# Recognition of a Halanaerobium putative nucleotidyltransferase by an antibody Fv

The target is a putative nucleotidyltransferase from Halanaerobium: MSKKYPLLFKDSKKEEKEKRRQEALTKAKEAAKVLKEKYKAEKVVLFGSVLDQDRFYLRSDVDLAVFGLKDELFYKAYAEVMNILSGFEVDLLDYKECRESFKKEIKERGVEL

The starting Fv, numbered sequentially along each chain, is: VH: QVQLQESGPGLVKPSETLSLTCTVSGFSISGFLLHWVRQAPGKGLEWLGVIFDTGSSSYNTPFTSRLTISVDTSKNQFSLKLSSVTAADTAVYYCARQDPRSFGHWGQGTLVTVSS VL: EIVLTQSPDFQSVTPKEKVTITCRASQSIRFHLHWYQQKPDQSPKLLIKHADVLESGIPSRFSGSGSGTDFTLTINSLEAEDAATYYCQQGKEIPATFGQGTKLEIK

Here is the predicted structure of the unmutated complex.
């Protein structure tokens, strides 16, 4: 009886992680639309572990880089992005202020939304 | 240019309420997270709390029963009230703006002494 | 609450020498670590944001590194004006927290 279900538990955990990652991708696209349309951001790029199904865990952050967002709008925009991505930890990064290694990752492996 | 300036009484009696105002210029406080930080003489920096222009605020745990932070966007000001003060509340009090995730702009600080 | 522990608490340093100050977080803060300099009777001044991004107007002898829980501030040829207390601060979550400070004095 117990050996009947080892594959079920393994498949369930893997399927749960992938379902959560797909939810994050969908919500990130919604967040990007709001950032561009309401807050007039020039560009929004998704990067980091959310792009890799083998490295996105249940507590992994969703990383978004925003280009051309006015400083006075940043926190209102971030709060709205957090609402859209409710249930996820979100890092909204202002591209001009992020570390050089992240700028390289964003340019080389990021997905523009 | 972005400027923040603390004002209020420099001397407060024990058990009374410490009340400070931060007046900002060079920006509208709408859309920014605004903080209070204090420093007792010879000690390190202690974060007190934060407020957003909607009036939503969060306080450091030791202060939740005594601290009120408020905002008046029409005056471009935000305020701190700390009730039931003791000598342990003697400190330089700073206001600061978060930019966007670090404290990039600080007031000059104002010393508040709690003494009989 | 995220506790930040700095090391050392105090250091007396000869001019022109390299100074290293560490900050350790009680849990991962990724890169959301900021460094401030405070001279006597002055407000804190932001030096480095996001662990390794130098703030505009800060001399290039200052640099930062690290991610996760272990962070370093480096001064690569100490000058007399660098005598101050240095604080790390995490910007990952509320409540914001500071390290206890590192005081640098010039020999």
């Amino acid at each position: 009886m117990s050996k009947k279900y080892p594959l079920l538990f393994k498949d369930s955990k893997k399927e749960e992680k992938e379902k959560r990652r797909q939810e994050a991708l969908t919500k990130a696209k919604e967040a990007a639309k709001v950032l561009k349309e309401k807050y007039k951001a020039e560009k929004v790029v998704l990067f980091g572990s959310v792009l890799d199904q083998d490295r996105f865990y249940l507590r992994s952050d969703v990383d978004l880089a925003v280009f051309g967002l006015k400083d006075e709008l940043f926190y209102k925009a971030y709060a709205e992005v957090m609402n859209i991505l409710s249930g996820f930890e979100v890092d909204l990064l202002d591209y001009k202020e992020c570390r050089e290694s992240f700028k390289k990752e964003i340019k080389e492996r990021g997905v523009e939304l | 240019q972005v400027q923040l300036q603390e004002s209020g009484p420099g001397l407060v009696k024990p058990s009374e309420t410490l009340s400070l105002t931060c007046t900002v210029s060079g920006f509208s406080i709408s859309g920014f997270l605004l903080h209070w930080v204090r420093q007792a003489p010879g000690k390190g920096l202690e974060w007190l709390g934060v407020i957003f222009d909607t009036g939503s605020s969060s306080y450091n745990t030791p202060f939740t029963s005594r601290l009120t932070i408020s905002v008046d966007t029409s005056k471009n000001q935000f305020s701190l009230k700390l009730s039931s003060v003791t000598a342990a509340d003697t400190a330089v009090y700073y206001c600061a703006r978060q930019d966007p995730r670090s404290f990039g702009h600080w007031g000059q600080g104002t010393l508040v002494t709690v003494s009989s | 609450e995220i506790v930040l522990t700095q090391s050392p608490d105090f250091q007396s340093v000869t001019p022109k020498e390299k100074v290293t100050i560490t900050c350790r977080a009680s849990q991962s803060i990724r890169f959301h670590l900021h460094w401030y300099q405070q001279k006597p009777d002055q407000s804190p001044k932001l030096l480095i944001k996001h662990a390794d991004v130098l703030e505009s107007g800060i001399p290039s002898r200052f640099s930062g590194s690290g991610s996760g829980t272990d962070f370093t501030l480096t001064i690569n040829s100490l000058e007399a004006e660098d005598a101050a207390t240095y604080y790390c601060q995490q910007g990952k979550e509320i409540p914001a927290t500071f390290g206890q400070g590192t005081k640098l004095e010039i020999k």

All structures and effects on binding described here come from computer modelling rather than measurement.

## The light chain at target Glu97 and Arg99

The first step, light-chain K49H, is predicted to diminish binding sharply. In the starting design, this framework lysine forms a salt bridge with target Glu97; with histidine, the Fv cannot be placed on the target with confidence. Histidine is shorter and mostly uncharged at neutral pH, so it probably cannot sustain the pairing. The starting sequence remains the working design.

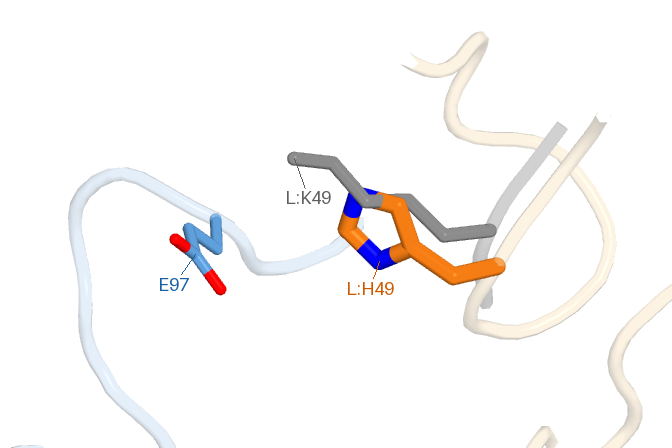
Light-chain K49H beside target Glu97, with the old side chain in gray, the new one in orange and the target in blue. These views use one predicted model apiece and draw its polar contacts as dashes; a bond that most other predictions lack is treated as absent in the text.

Light-chain H50E leaves predicted binding about the same. Histidine and glutamate alike only graze target Glu97 and Arg99, which may be why the added charge matters so little. A hydrogen bond from the backbone of light-chain Gly66 to target Arg99 disappears at no evident net cost. The substitution is not kept.

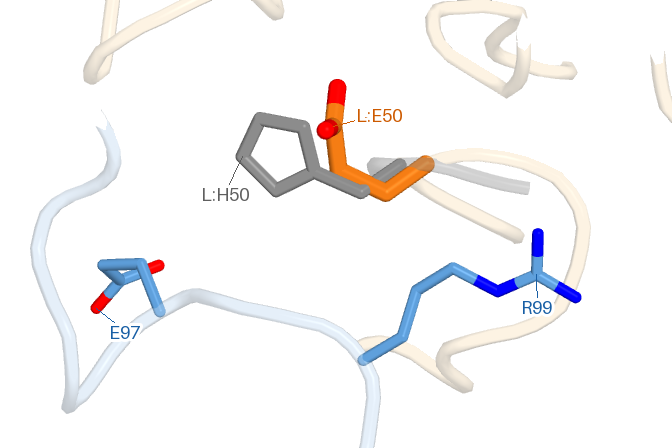
Light-chain H50E near target Glu97 and Arg99.

With light-chain D52S, the modelled interface deteriorates badly. The aspartate, in CDR-L2, lies against target Arg99 and forms a salt bridge with it, whereas the serine variant has no reliable binding geometry. A carboxylate complements arginine in both charge and shape, and a small neutral hydroxyl appears to be a poor replacement. Light-chain Asp52 stays.

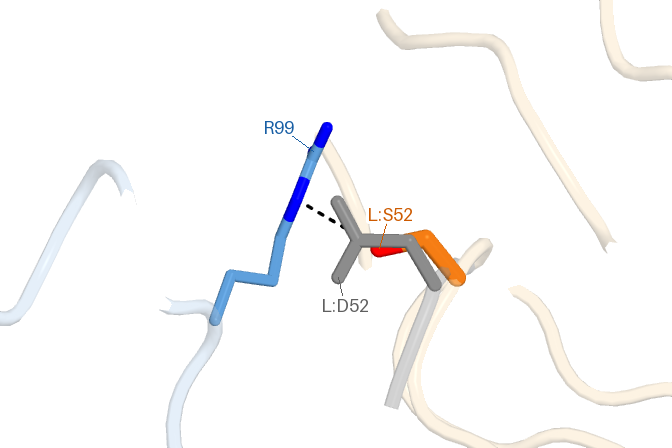
Light-chain D52S beside target Arg99.

The next step combines heavy-chain D99E with light-chain D52T and V53I, and it underperforms severely in silico. Beforehand, heavy-chain Asp99 has no stable contact, while light-chain Asp52 and Val53 both rest against target Arg99. The variant's placement is too uncertain to assign new contacts. Removing the salt-bridging aspartate again is a plausible cause, although the other substitutions may contribute. None is retained.

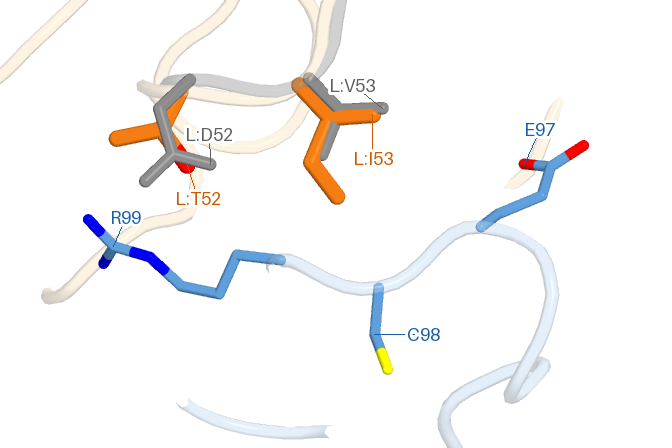
Light-chain V53I and D52T, laid onto the earlier design's pose, with target Glu97, Cys98 and Arg99.

## CDR-H3 around target Phe74 and Tyr75

Heavy-chain P100Q is predicted to boost binding. The proline packs against target Phe74 and Glu97, and in this model the glutamine keeps only the Phe74 contact, so the contacts do not explain the gain. One possibility is that removing the proline ring frees the CDR-H3 backbone while supplying a flexible, polar side chain. Gln100 enters the working design.

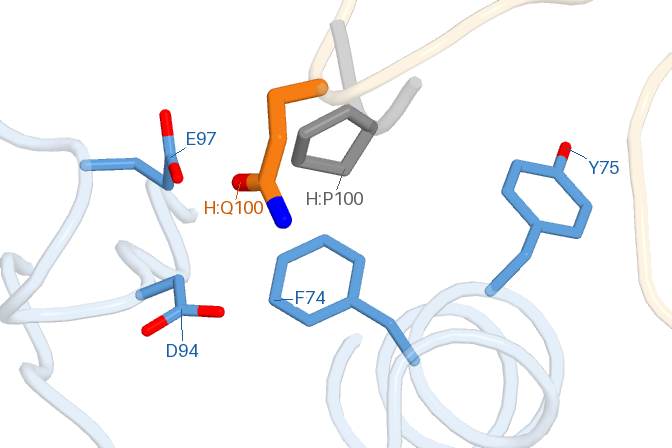
Heavy-chain P100Q among target Phe74, Tyr75, Asp94 and Glu97.

Pairing heavy-chain S30W with Q100H is expected to hurt. In the working design, Ser30 of CDR-H1 just brushes target Lys76, and Gln100 lies against target Phe74. The variant yields no dependable model of the complex. A bulky indole at the rim or a stiffer side chain in CDR-H3 could be responsible, and both are dropped.

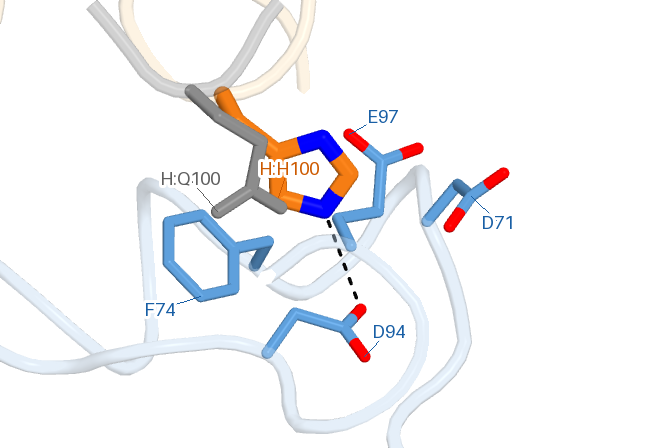
Heavy-chain Q100H with target Asp71, Phe74, Asp94 and Glu97.

When heavy-chain Q98E and D99K are made together, the modelled interface improves. Neither original CDR-H3 residue engages the target steadily. Now heavy-chain Glu98 packs against target Tyr75 and hydrogen-bonds to it, while heavy-chain Lys99 forms salt bridges with target Asp71 and Glu97 and rests against the latter. Exchanging a negative charge for a positive one makes sense beside these acids, but the share owed to each substitution is unknown. Both are carried forward.

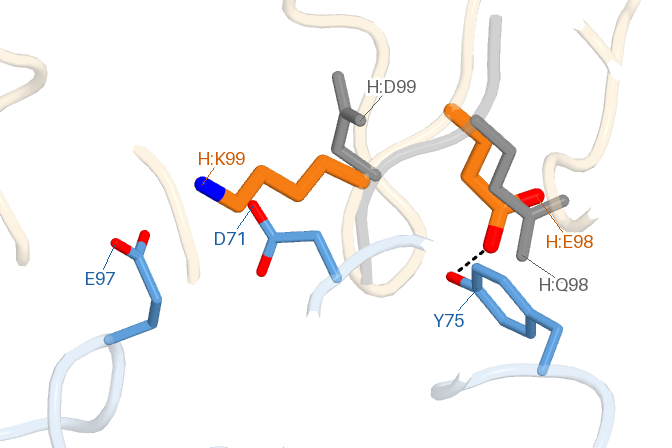
Heavy-chain D99K and Q98E with target Asp71, Tyr75 and Glu97.

A variant carrying heavy-chain L33Y and Q100N underperforms in silico. Position 33, in CDR-H1, contacts target Tyr75 with either side chain. Heavy-chain Gln100 by now packs against target Phe74, Asp94 and Glu97, hydrogen-bonds to the backbone of Asp94 and makes a backbone hydrogen bond to Tyr75. Asparagine preserves only the bond to Tyr75. Being one methylene shorter, it may lack the reach, though the larger residue at position 33 could also carry a cost. The working design is unchanged.

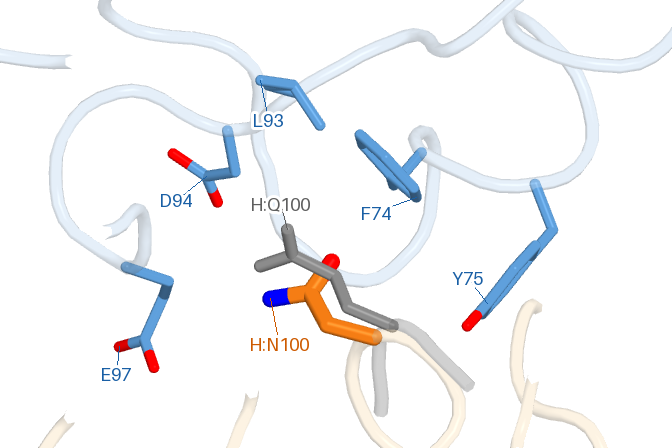
Heavy-chain Q100N with target Phe74, Tyr75, Leu93, Asp94 and Glu97.

Heavy-chain K99L and Q100L, together with light-chain D52S, are predicted to diminish binding greatly. No trustworthy arrangement of the complex emerges. Leucine can reproduce neither the lysine's salt bridges to target Asp71 and Glu97 nor the glutamine's side-chain hydrogen bond. However, D52S is already very damaging alone, so this step says little about the leucines themselves. The set is discarded.

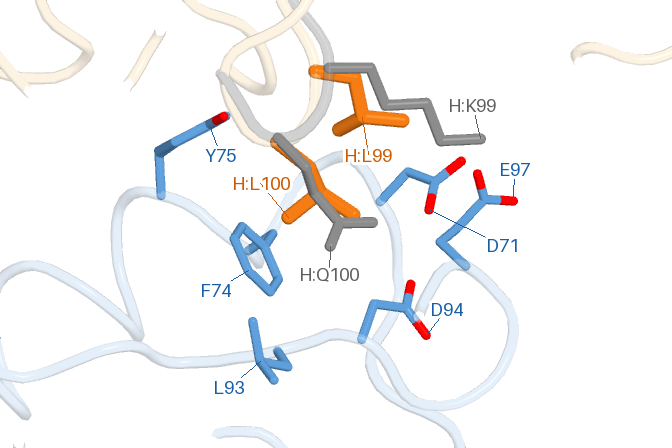
Heavy-chain Q100L and K99L, laid onto the earlier design's pose, with target Asp71, Phe74, Tyr75, Leu93, Asp94 and Glu97.

## The acidic patch around target Asp61

Light-chain K92T is expected to hurt binding. This CDR-L3 lysine, which pairs with target Glu89 in the starting model, forms a salt bridge with target Asp61 in the working design. Threonine makes no lasting contact, which suggests that the position needs length and positive charge to engage these acids. The lysine is retained.

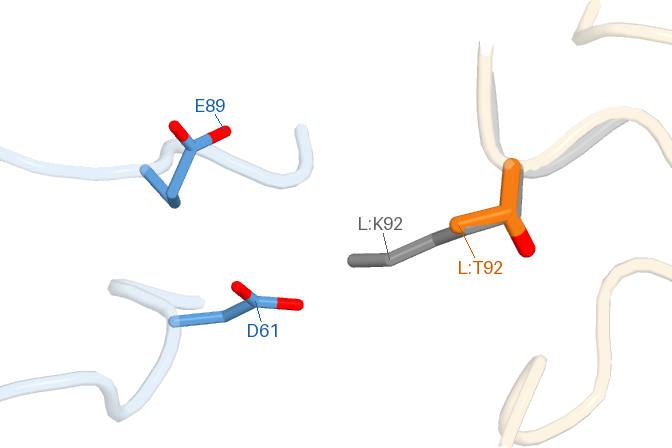
Light-chain K92T near target Asp61 and Glu89.

The modelled interface deteriorates sharply with light-chain R30F. The arginine, in CDR-L1, lies against target Asp61 and forms salt bridges with target Asp61, Asp63 and Asp91. With phenylalanine there, the Fv finds no well-defined position. An aromatic ring supplies bulk but cannot offset the charge of clustered carboxylates, which is the likely reason for the loss. Light-chain Arg30 remains.

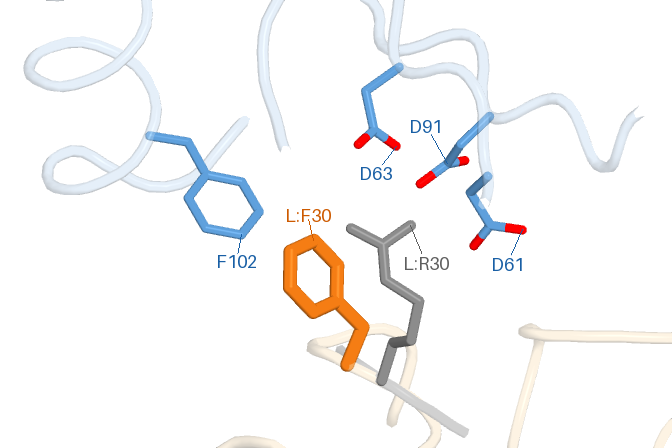
Light-chain R30F with target Asp61, Asp63, Asp91 and Phe102.

## Heavy-chain loops and the light-chain flank

Heavy-chain Q100P, a return to the starting residue, underperforms the working design in silico. Proline packs against target Phe74 and Tyr75 but gives up the glutamine's hydrogen bonds and its contacts with target Asp94 and Glu97. Nearby, heavy-chain Arg101 gains packing against target Tyr78, while heavy-chain Lys99 loses its packing against target Glu97. Glutamine is thus preferred to proline both before and after its neighbors change, perhaps because proline stiffens the loop and cannot donate a hydrogen bond. The glutamine stays.

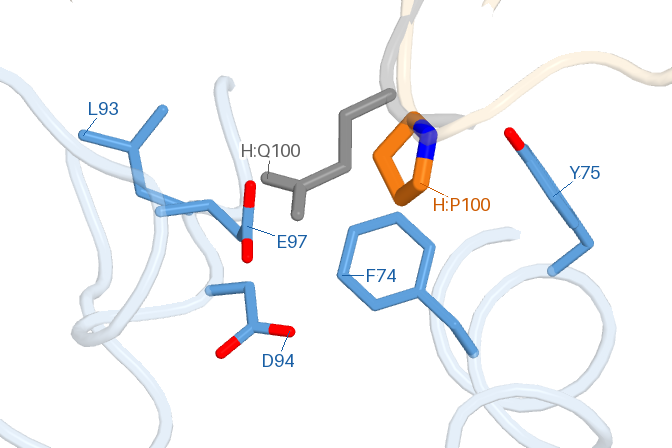
Heavy-chain Q100P with target Phe74, Tyr75, Leu93, Asp94 and Glu97.

Combining heavy-chain D53F and R101L with light-chain V53I is expected to hurt considerably. At position 53 of CDR-H2, a salt bridge with target Lys76 gives way to packing against target Tyr75 and Lys76, and the adjacent heavy-chain Phe52 loses its hold on both. Heavy-chain Arg101 makes a hydrogen bond to target Tyr78 and a backbone hydrogen bond to Tyr75, whereas leucine only skims Tyr75.

There are gains as well: light-chain Ile53 reaches target Glu97 and Cys98 in addition to Arg99, and heavy-chain Lys99 adds a salt bridge with target Asp94. These apparently fail to repay the losses, though no single substitution can be blamed. None is adopted.

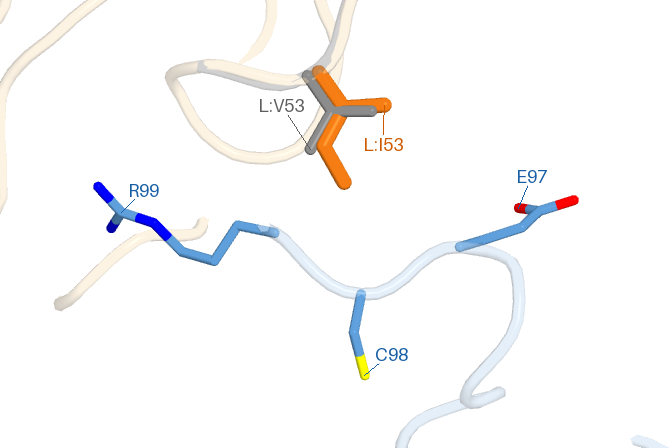
Light-chain V53I with target Glu97, Cys98 and Arg99.

Heavy-chain T54S with light-chain K49R and K92R is predicted to boost binding. Position 54, in CDR-H2, has no steady contact before or after. Light-chain Arg49 keeps the salt bridge with target Glu97 and also packs against that residue and hydrogen-bonds to its backbone. Light-chain Arg92 maintains the pairing with target Asp61.

Elsewhere, light-chain His50 settles against target Arg99. Heavy-chain Glu98 loses its hydrogen bond to target Tyr75, and heavy-chain Lys99 loses its salt bridge with target Asp71 and its packing against Glu97. Arginine preserves the charge of lysine while offering more hydrogen-bond donors, so the fuller contact at light-chain position 49 is a reasonable explanation, though it is not isolated. All three substitutions join the working design.

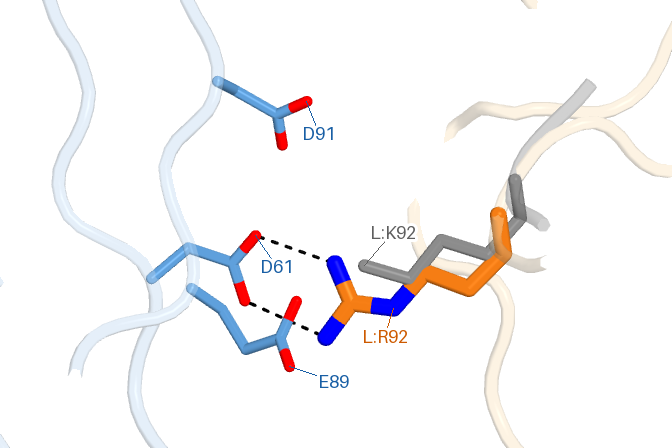
Light-chain K92R with target Asp61, Glu89 and Asp91.

With heavy-chain E98L and Q100G plus light-chain R49K, the modelled interface deteriorates severely. In the working design, Glu98 hardly reaches target Tyr75, Gln100 engages target Phe74 and Tyr75, and Arg49 grips target Glu97. The variant cannot be positioned reliably. Glycine removes the side chain that meets Phe74 and may leave CDR-H3 too mobile. Since earlier designs dock with lysine at light-chain position 49, that reversion seems unlikely to be the whole cause. The variant is set aside.

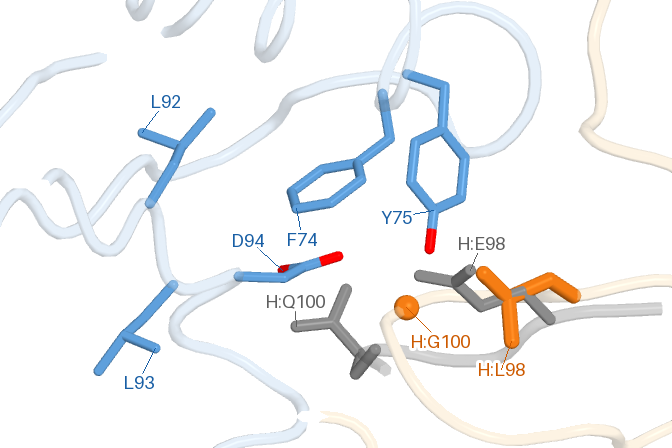
Heavy-chain Q100G and E98L with target Phe74, Tyr75, Leu92, Leu93 and Asp94.

## The helical face from target Asp71 to Tyr78

Heavy-chain F32Y with light-chain V53I performs about as well as the working design in silico. Phe32, in CDR-H1, lies across target Asp71, Glu72 and Tyr75, and tyrosine keeps the contacts with Glu72 and Tyr75. The isoleucine touches target Cys98 as well as Arg99, while heavy-chain Gln100 loses its packing against target Phe74. These conservative substitutions may each be tolerated, or their effects may cancel. Neither is carried forward.

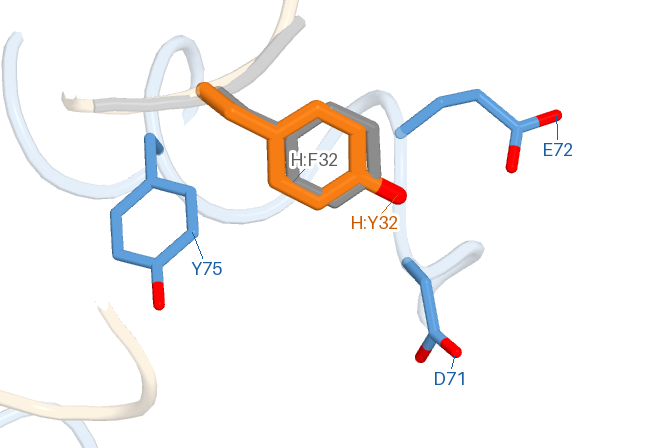
Heavy-chain F32Y with target Asp71, Glu72 and Tyr75.

Heavy-chain F32M and F52L together are predicted to diminish binding steeply. The two phenylalanines cover the target helix, Phe32 at target Asp71, Glu72 and Tyr75, and Phe52 at target Tyr75 and Lys76. Neither replacement holds a stable contact. Heavy-chain Lys99 gains a salt bridge with target Glu97, but light-chain His50 slips off target Arg99. Hydrophobic character alone seems insufficient, and a broad, flat ring may be needed at one or both positions. The phenylalanines are kept.

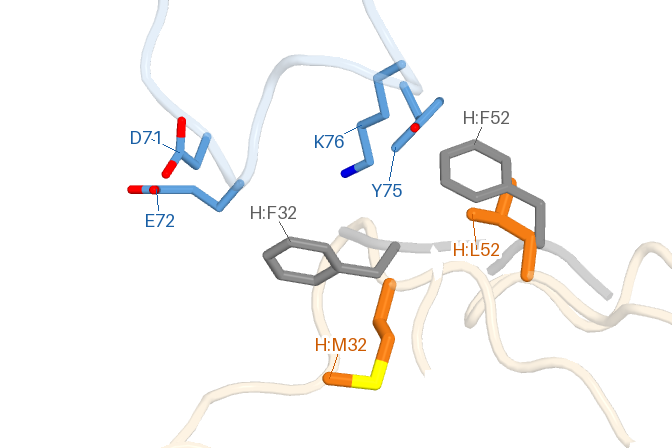
Heavy-chain F32M and F52L with target Asp71, Glu72, Tyr75 and Lys76.

A step joining heavy-chain F32N, L33F and R101W underperforms by a wide margin in silico. The asparagine loses the ring's contacts with the target helix, and the tryptophan finds nothing to replace the arginine's hydrogen bond to target Tyr78. Heavy-chain Phe33 packs against target Tyr75, as leucine does. The Fv shifts on the target, and again heavy-chain Lys99 gains a salt bridge with target Glu97 while light-chain His50 loses its packing against target Arg99. The lost contacts point toward heavy-chain positions 32 and 101 without separating them, and the working design stands.

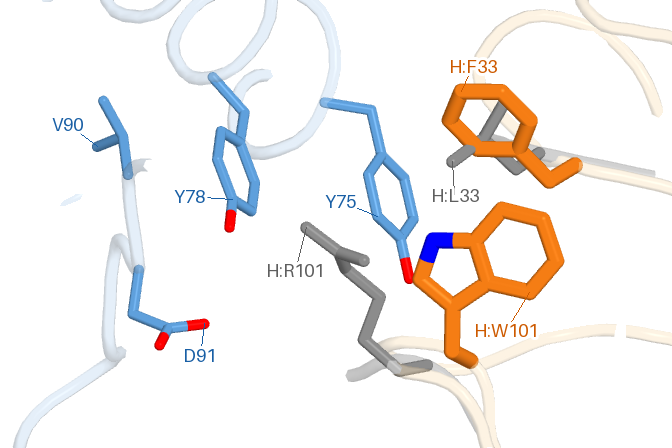
Heavy-chain R101W and L33F with target Tyr75, Tyr78, Val90 and Asp91.

## The interface as a whole

The best design carries heavy-chain T54S, Q98E, D99K and P100Q with light-chain K49R and K92R. It far outperforms the starting Fv in silico, and its interface is predicted with moderate confidence.

Its sequence is: VH: QVQLQESGPGLVKPSETLSLTCTVSGFSISGFLLHWVRQAPGKGLEWLGVIFDSGSSSYNTPFTSRLTISVDTSKNQFSLKLSSVTAADTAVYYCAREKQRSFGHWGQGTLVTVSS VL: EIVLTQSPDFQSVTPKEKVTITCRASQSIRFHLHWYQQKPDQSPKLLIRHADVLESGIPSRFSGSGSGTDFTLTINSLEAEDAATYYCQQGREIPATFGQGTKLEIK

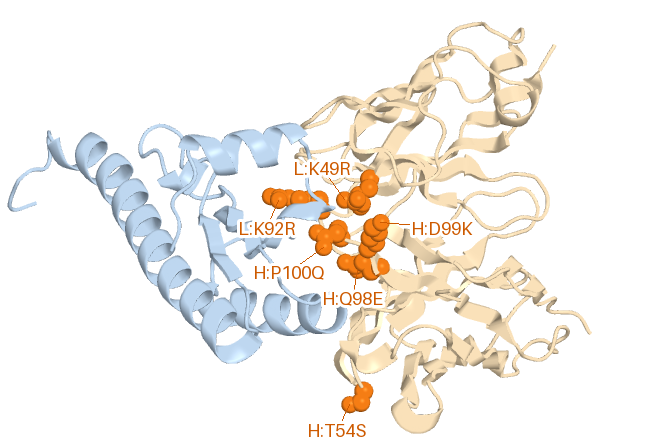
The whole final complex, with the target in pale blue, the binder in pale orange and the side chains that differ from the start as orange spheres.

On the light chain, the predictions favor complementary charge. Long, positive side chains suit the target's acids: Arg30 at target Asp61, Asp63 and Asp91, Arg92 at target Asp61, and Arg49 at target Glu97. Target Arg99 calls for the opposite charge, supplied by light-chain Asp52, with light-chain Phe31, His50 and Val53 packed around the arginine. Light-chain Phe31 also meets target Asp91, Leu93 and Phe102, and light-chain His32 hydrogen-bonds to target Asp91, although neither position is varied here.

On the heavy chain, the predictions favor aromatic rings at positions 32 and 52, which join Leu33 against the helix bearing target Tyr75. Glutamine is the preferred residue among those tried at position 100, beside target Phe74. Heavy-chain Arg101, which hydrogen-bonds to target Tyr78, is supported only by combined substitutions. So is the heavy-chain Glu98 and Lys99 pair, whose contacts vary between models.

The clearest thing to avoid, according to the predictions, is removing the charge at light-chain position 30, 49, 52 or 92. Combinations that strip the heavy chain's aromatic rings, or trade its polar contacts for hydrophobic ones, are also disfavored. In these models, the target is best matched by a binder that keeps its charges paired, covers the helix with rings and reaches the acidic surface with long polar side chains.